Scientist: The target is 50S ribosomal protein L17 from the Microgenomates group: MRHRVYGKKLGRNKNEREALFKSLVQLLILHGTIITSESKAKAIKGLVDKVINLAKDKNSQRLLQSYFTNGLLQERLVKEIIPKLNSRVSGYTTTVRIGVREGDRTTLVRMSLIGVEQLKPLKTK

The starting binder is an antibody Fv: VH: EVQLVQSGAEVKKPGASVKVSCKASGFILENWKIHWVRQRPGQGLEWIGWINPGQDKEMFDPKFQGKARITVDASISTAYLELSRLRSDDTAVYYCSRGTLSYWGQGTLVTVSS VL: AVVMTQTPLSLPVTLGQPASISCKSSQSLLNGNGLTLLNWFQQRPGQSPKRLIYLVEYLESGVPDRFSGSGSGTDFTLKISRVEAEDLGVYYCWQLVQEPYTFGQGTKLEIK

Where do they meet?

Colleague: All structures and outcomes here are computed, not measured. The site is mostly helical. Heavy-chain CDR loops H1 and H2 meet the target around Lys58 to Gln65, while H3 hydrogen-bonds to Glu75. Light-chain leucines surround target Leu72, and light-chain Arg51 and Glu60 form salt bridges with target Glu75 and Lys79, respectively. Numbering is sequential along each chain.

Scientist: What happens with heavy-chain tyrosine 103 to isoleucine plus light-chain serine 61 to aspartate?

Colleague: That mutant scores far below the start. Tyr103 originally rests against target Lys79, and Ser61 grazes target Glu80. No reliable pose emerges afterward. Lost aromatic packing or repulsion between acids could be responsible.

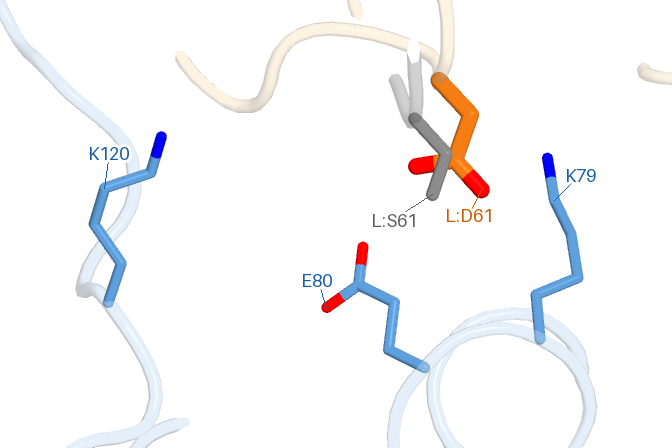
Light-chain serine 61 to aspartate near target Lys79 and Glu80, with the old side chain gray, the new orange and target residues blue. In every panel, a dashed line is a polar contact in that particular model; the description keeps to bonds found in a majority of the models.

Scientist: And heavy-chain glycine 54 to tyrosine?

Colleague: It is inferior to the start by the score. Gly54 has no consistent target contact, and the mutant's placement is uncertain, so contacts don't explain the drop.

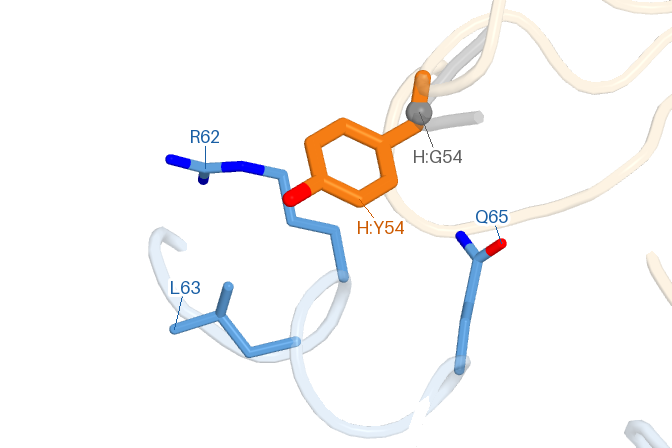
Heavy-chain glycine 54 to tyrosine, with target Arg62, Leu63 and Gln65.

Scientist: What about light-chain tyrosine 54 to glutamate?

Colleague: It is predicted to be severely damaging. This framework tyrosine lies against target Arg76 and hydrogen-bonds to it. Glutamate could in principle pair with arginine, but no dependable pose results, suggesting that charge cannot replace the ring's reach and surface.

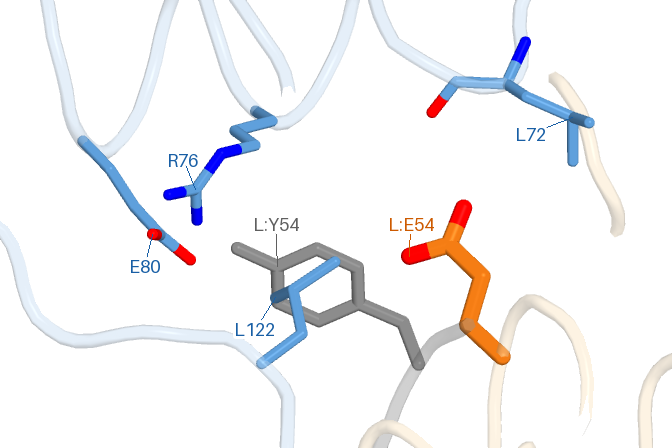
Light-chain tyrosine 54 to glutamate, with target Leu72, Arg76 and Glu80.

Scientist: Heavy-chain glutamate 30 to lysine?

Colleague: It scores below the start. Glu30, in H1, only brushes target Arg62. The mutant's pose is unresolved, but lysine there might repel that arginine.

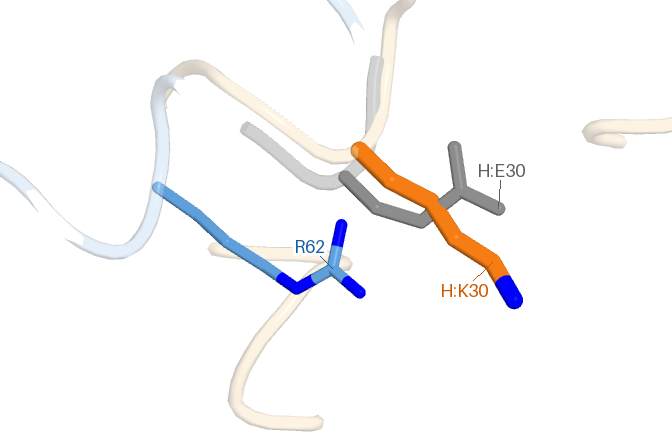
Heavy-chain glutamate 30 to lysine, with target Arg62.

Scientist: How about heavy-chain proline 53 to leucine?

Colleague: That swap is predicted to be beneficial, giving the best design so far. Neither residue keeps steady contact with the target, so removing proline's rigid ring may let the loops settle differently. The backbones of heavy-chain Glu30 and Asn31 gain hydrogen bonds to target Gln65 and Gln74, respectively. Some contacts disappear, including hydrogen bonds from heavy-chain Gln55 to target Gln65 and light-chain Asn33 to target Thr69.

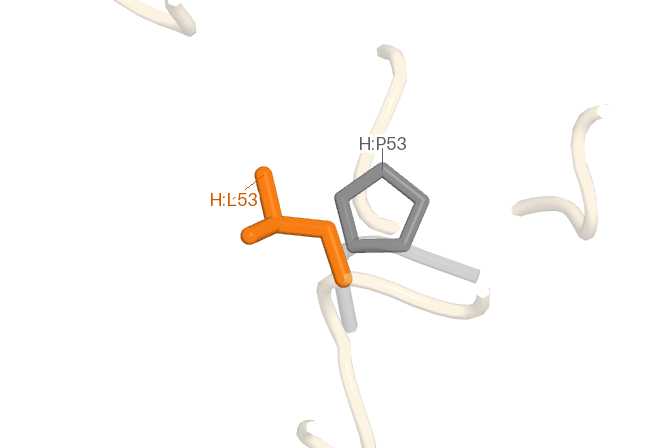
Heavy-chain proline 53 to leucine, with no target residue near enough to draw.

Scientist: On that background, heavy-chain asparagine 31 to glycine?

Colleague: It scores above the Leu53 design and is carried forward. Asn31 hydrogen-bonds to the backbone of target Lys58 and Arg62 and leans on Gln61 and Arg62. Glycine gives those up but keeps the backbone bond to target Gln74. Meanwhile, heavy-chain Ile28 and Glu30 gain packing against target Asn59 and Arg62, and heavy-chain Trp32 hydrogen-bonds to target Gln61. A small, flexible residue may let H1 fit more closely.

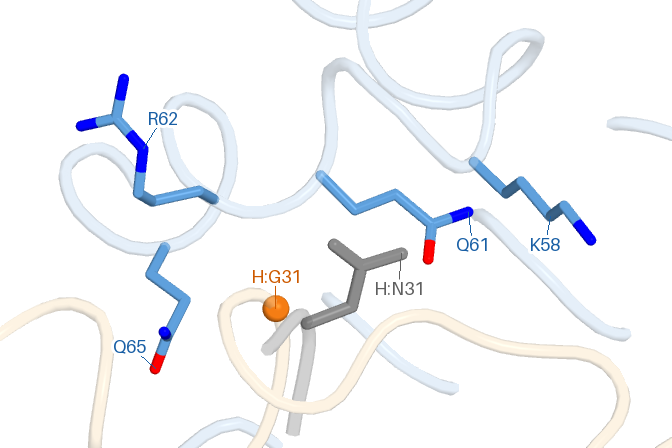
Heavy-chain asparagine 31 to glycine, with target Lys58, Gln61, Arg62 and Gln65.

Scientist: What about heavy-chain glycine 54 to tyrosine together with light-chain glutamate 60 to aspartate?

Colleague: The pair is predicted to be advantageous, and both swaps join the best design so far. Where Gly54 now skims target Arg62 and Gln65, tyrosine lays a broad side chain against them. The shorter Asp60 preserves the salt bridge to target Lys79. Heavy-chain Gly31 adds a backbone bond to target Gln65, although the new heavy-chain Ile28 and Trp32 contacts vanish. Tyrosine alone lowers the starting design's score, so the intervening swaps may have made room for it, or Asp60 may contribute. Neither swap can take sole credit.

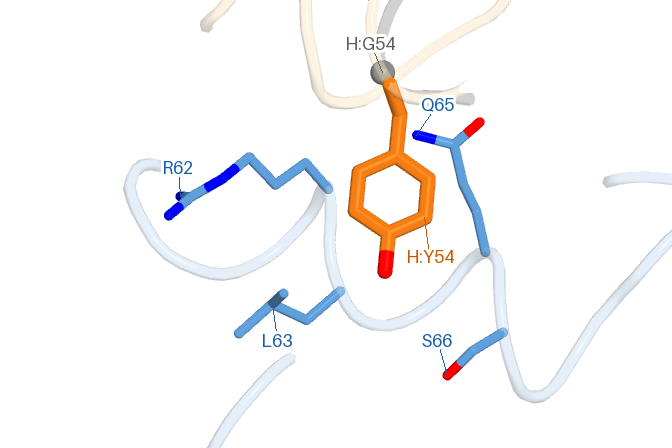
Heavy-chain glycine 54 to tyrosine, with target Arg62, Leu63, Gln65 and Ser66.

Scientist: Next, heavy-chain glycine 31 to glutamine with light-chain leucine 96 to phenylalanine?

Colleague: This mutant is far inferior by the score. Beforehand, Gly31 bonds to target Gln65 and Gln74, and Leu96 sits against target Leu72. Afterward, the antibody adopts a different pose: Gln31 hydrogen-bonds to target Arg88 and Val89, and Phe96 grazes target Asn86. Either larger side chain might crowd the original interface.

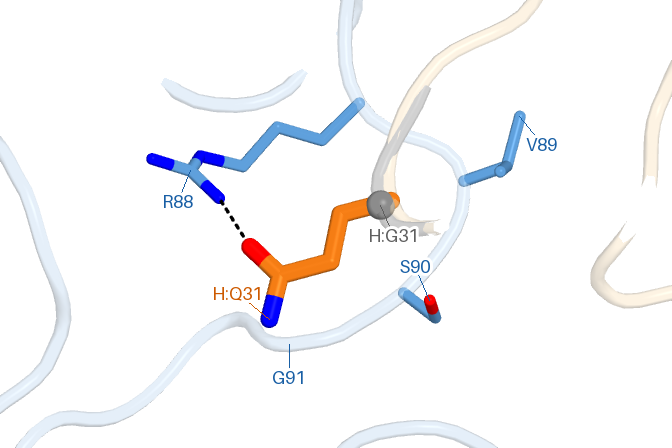
Heavy-chain glycine 31 to glutamine near target Arg88 through Gly91, with the old binder laid onto the new pose.

Scientist: And heavy-chain glycine 31 to histidine alone?

Colleague: It is predicted to be strongly deleterious. No trustworthy pose remains. Glycine's backbone bonds to the two target glutamines may require an approach too close for a ring.

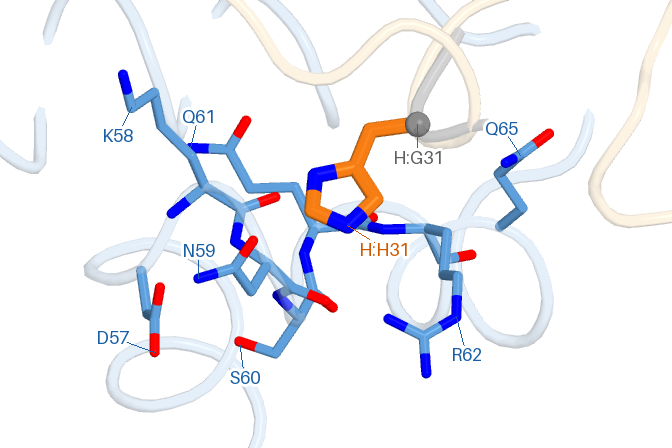
Heavy-chain glycine 31 to histidine, overlaid on the earlier pose near target Lys58, Gln61 and Arg62.

Scientist: Heavy-chain glycine 31 to methionine?

Colleague: That also scores far below the best design so far. It cannot be placed confidently either, suggesting that even a flexible side chain takes too much room.

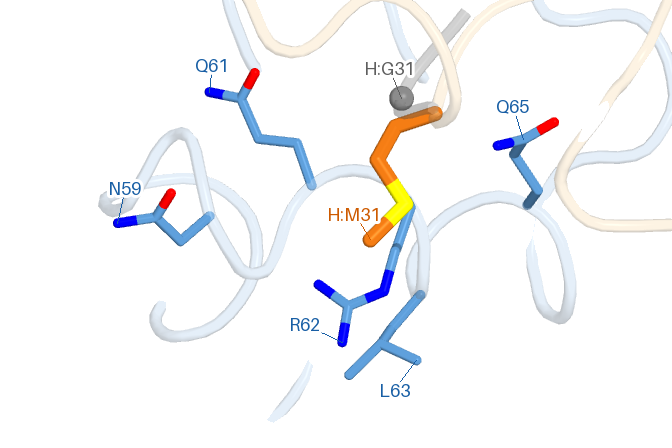
Heavy-chain glycine 31 to methionine, overlaid on the earlier pose near target Gln61, Arg62 and Gln65.

Scientist: What of heavy-chain glycine 31 to tryptophan plus light-chain aspartate 60 to glutamine?

Colleague: Together they are predicted to be highly damaging. The pose is uncertain. Tryptophan fits the crowding explanation, while neutral glutamine cannot keep the salt bridge to target Lys79, but their effects aren't separated.

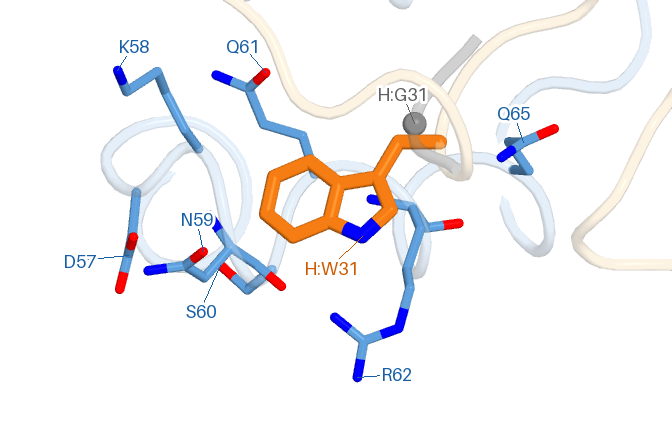
Heavy-chain glycine 31 to tryptophan, overlaid on the earlier pose near target Lys58, Gln61 and Arg62.

Scientist: In the light chain, tyrosine 54 to glutamate with leucine 55 to tyrosine?

Colleague: By the score, that is far inferior. Both original residues contact target Leu72, and Tyr54 now hydrogen-bonds to target Arg76 and Glu80. The mutant has no convincing pose. Glutamate might repel Glu80, and its earlier result suggests it could account for the drop, leaving Tyr55's effect unknown.

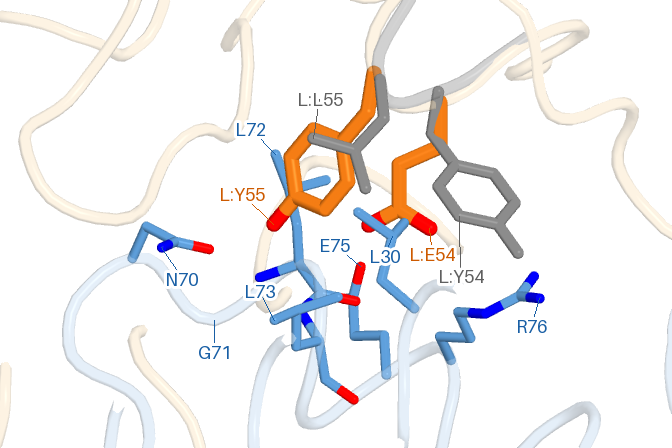
Light-chain tyrosine 54 to glutamate and leucine 55 to tyrosine, overlaid on the earlier pose near target Leu72 and Arg76.

Scientist: Heavy-chain tyrosine 103 to alanine?

Colleague: It scores far below the best design so far. Alanine loses the packing against target Lys79, and heavy-chain Gly31 loses its bond to target Gln65. Alongside the isoleucine mutant, this suggests that an aromatic face suits lysine's long hydrocarbon stem.

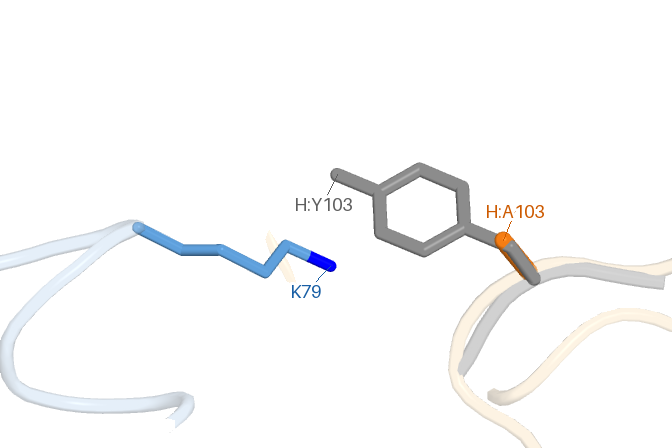
Heavy-chain tyrosine 103 to alanine, with target Lys79.

Scientist: And light-chain asparagine 39 to phenylalanine?

Colleague: The swap is predicted to be strongly deleterious. Asn39 has only glancing contact with target Leu72, and the mutant yields no reliable pose. A ring might disturb the surrounding packing, though the contacts don't establish that.

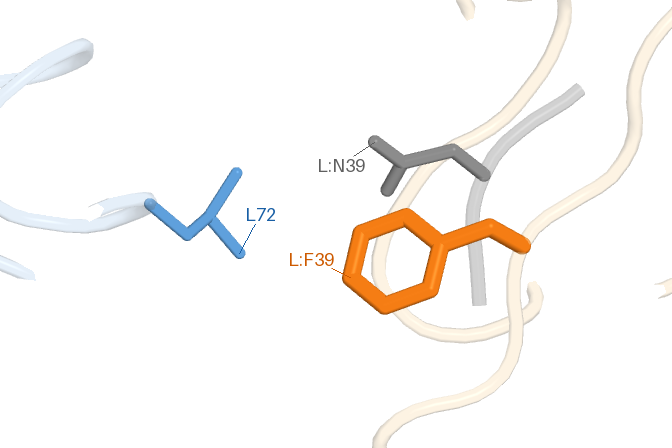
Light-chain asparagine 39 to phenylalanine, with target Leu72.

Scientist: Which design is best overall?

Colleague: The one with heavy-chain Gly31, Leu53 and Tyr54 and light-chain Asp60. It scores far above the start, with moderate confidence in its predicted interface: VH: EVQLVQSGAEVKKPGASVKVSCKASGFILEGWKIHWVRQRPGQGLEWIGWINLYQDKEMFDPKFQGKARITVDASISTAYLELSRLRSDDTAVYYCSRGTLSYWGQGTLVTVSS VL: AVVMTQTPLSLPVTLGQPASISCKSSQSLLNGNGLTLLNWFQQRPGQSPKRLIYLVEYLDSGVPDRFSGSGSGTDFTLKISRVEAEDLGVYYCWQLVQEPYTFGQGTKLEIK

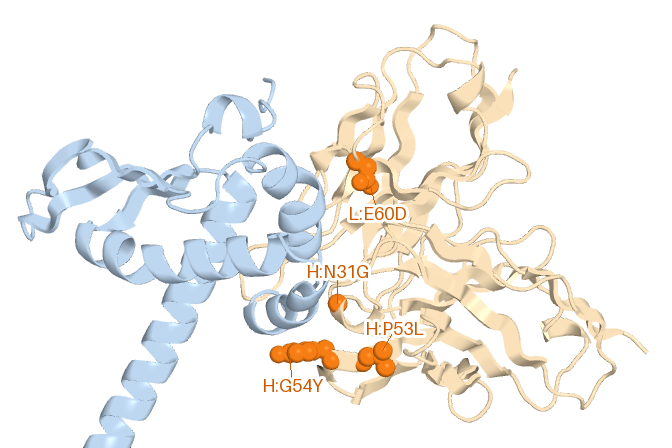
The final complex, with the target pale blue, the binder pale orange and changed side chains as orange spheres.

Scientist: So what does this target want from a binder?

Colleague: The predictions favor light-chain leucines 37, 55 and 96 around target Leu72, with heavy-chain Thr100 and Ser102 and light-chain Arg51 as polar partners for target Glu75. They favor aromatics along that helix: heavy-chain Trp32 against target Val78, light-chain Tyr54 against target Arg76, and heavy-chain Tyr103 against target Lys79, which also pairs with an acid at light-chain 60.

Near target Arg62 and Gln65, they favor heavy-chain Gly31 bonding through its backbone, Leu53 in place of proline and, in that setting with light-chain Asp60, heavy-chain Tyr54. They disfavor bulk at heavy-chain 31, lysine at heavy-chain 30, phenylalanine at light-chain 39, and losing the tyrosine at light-chain 54 or heavy-chain 103.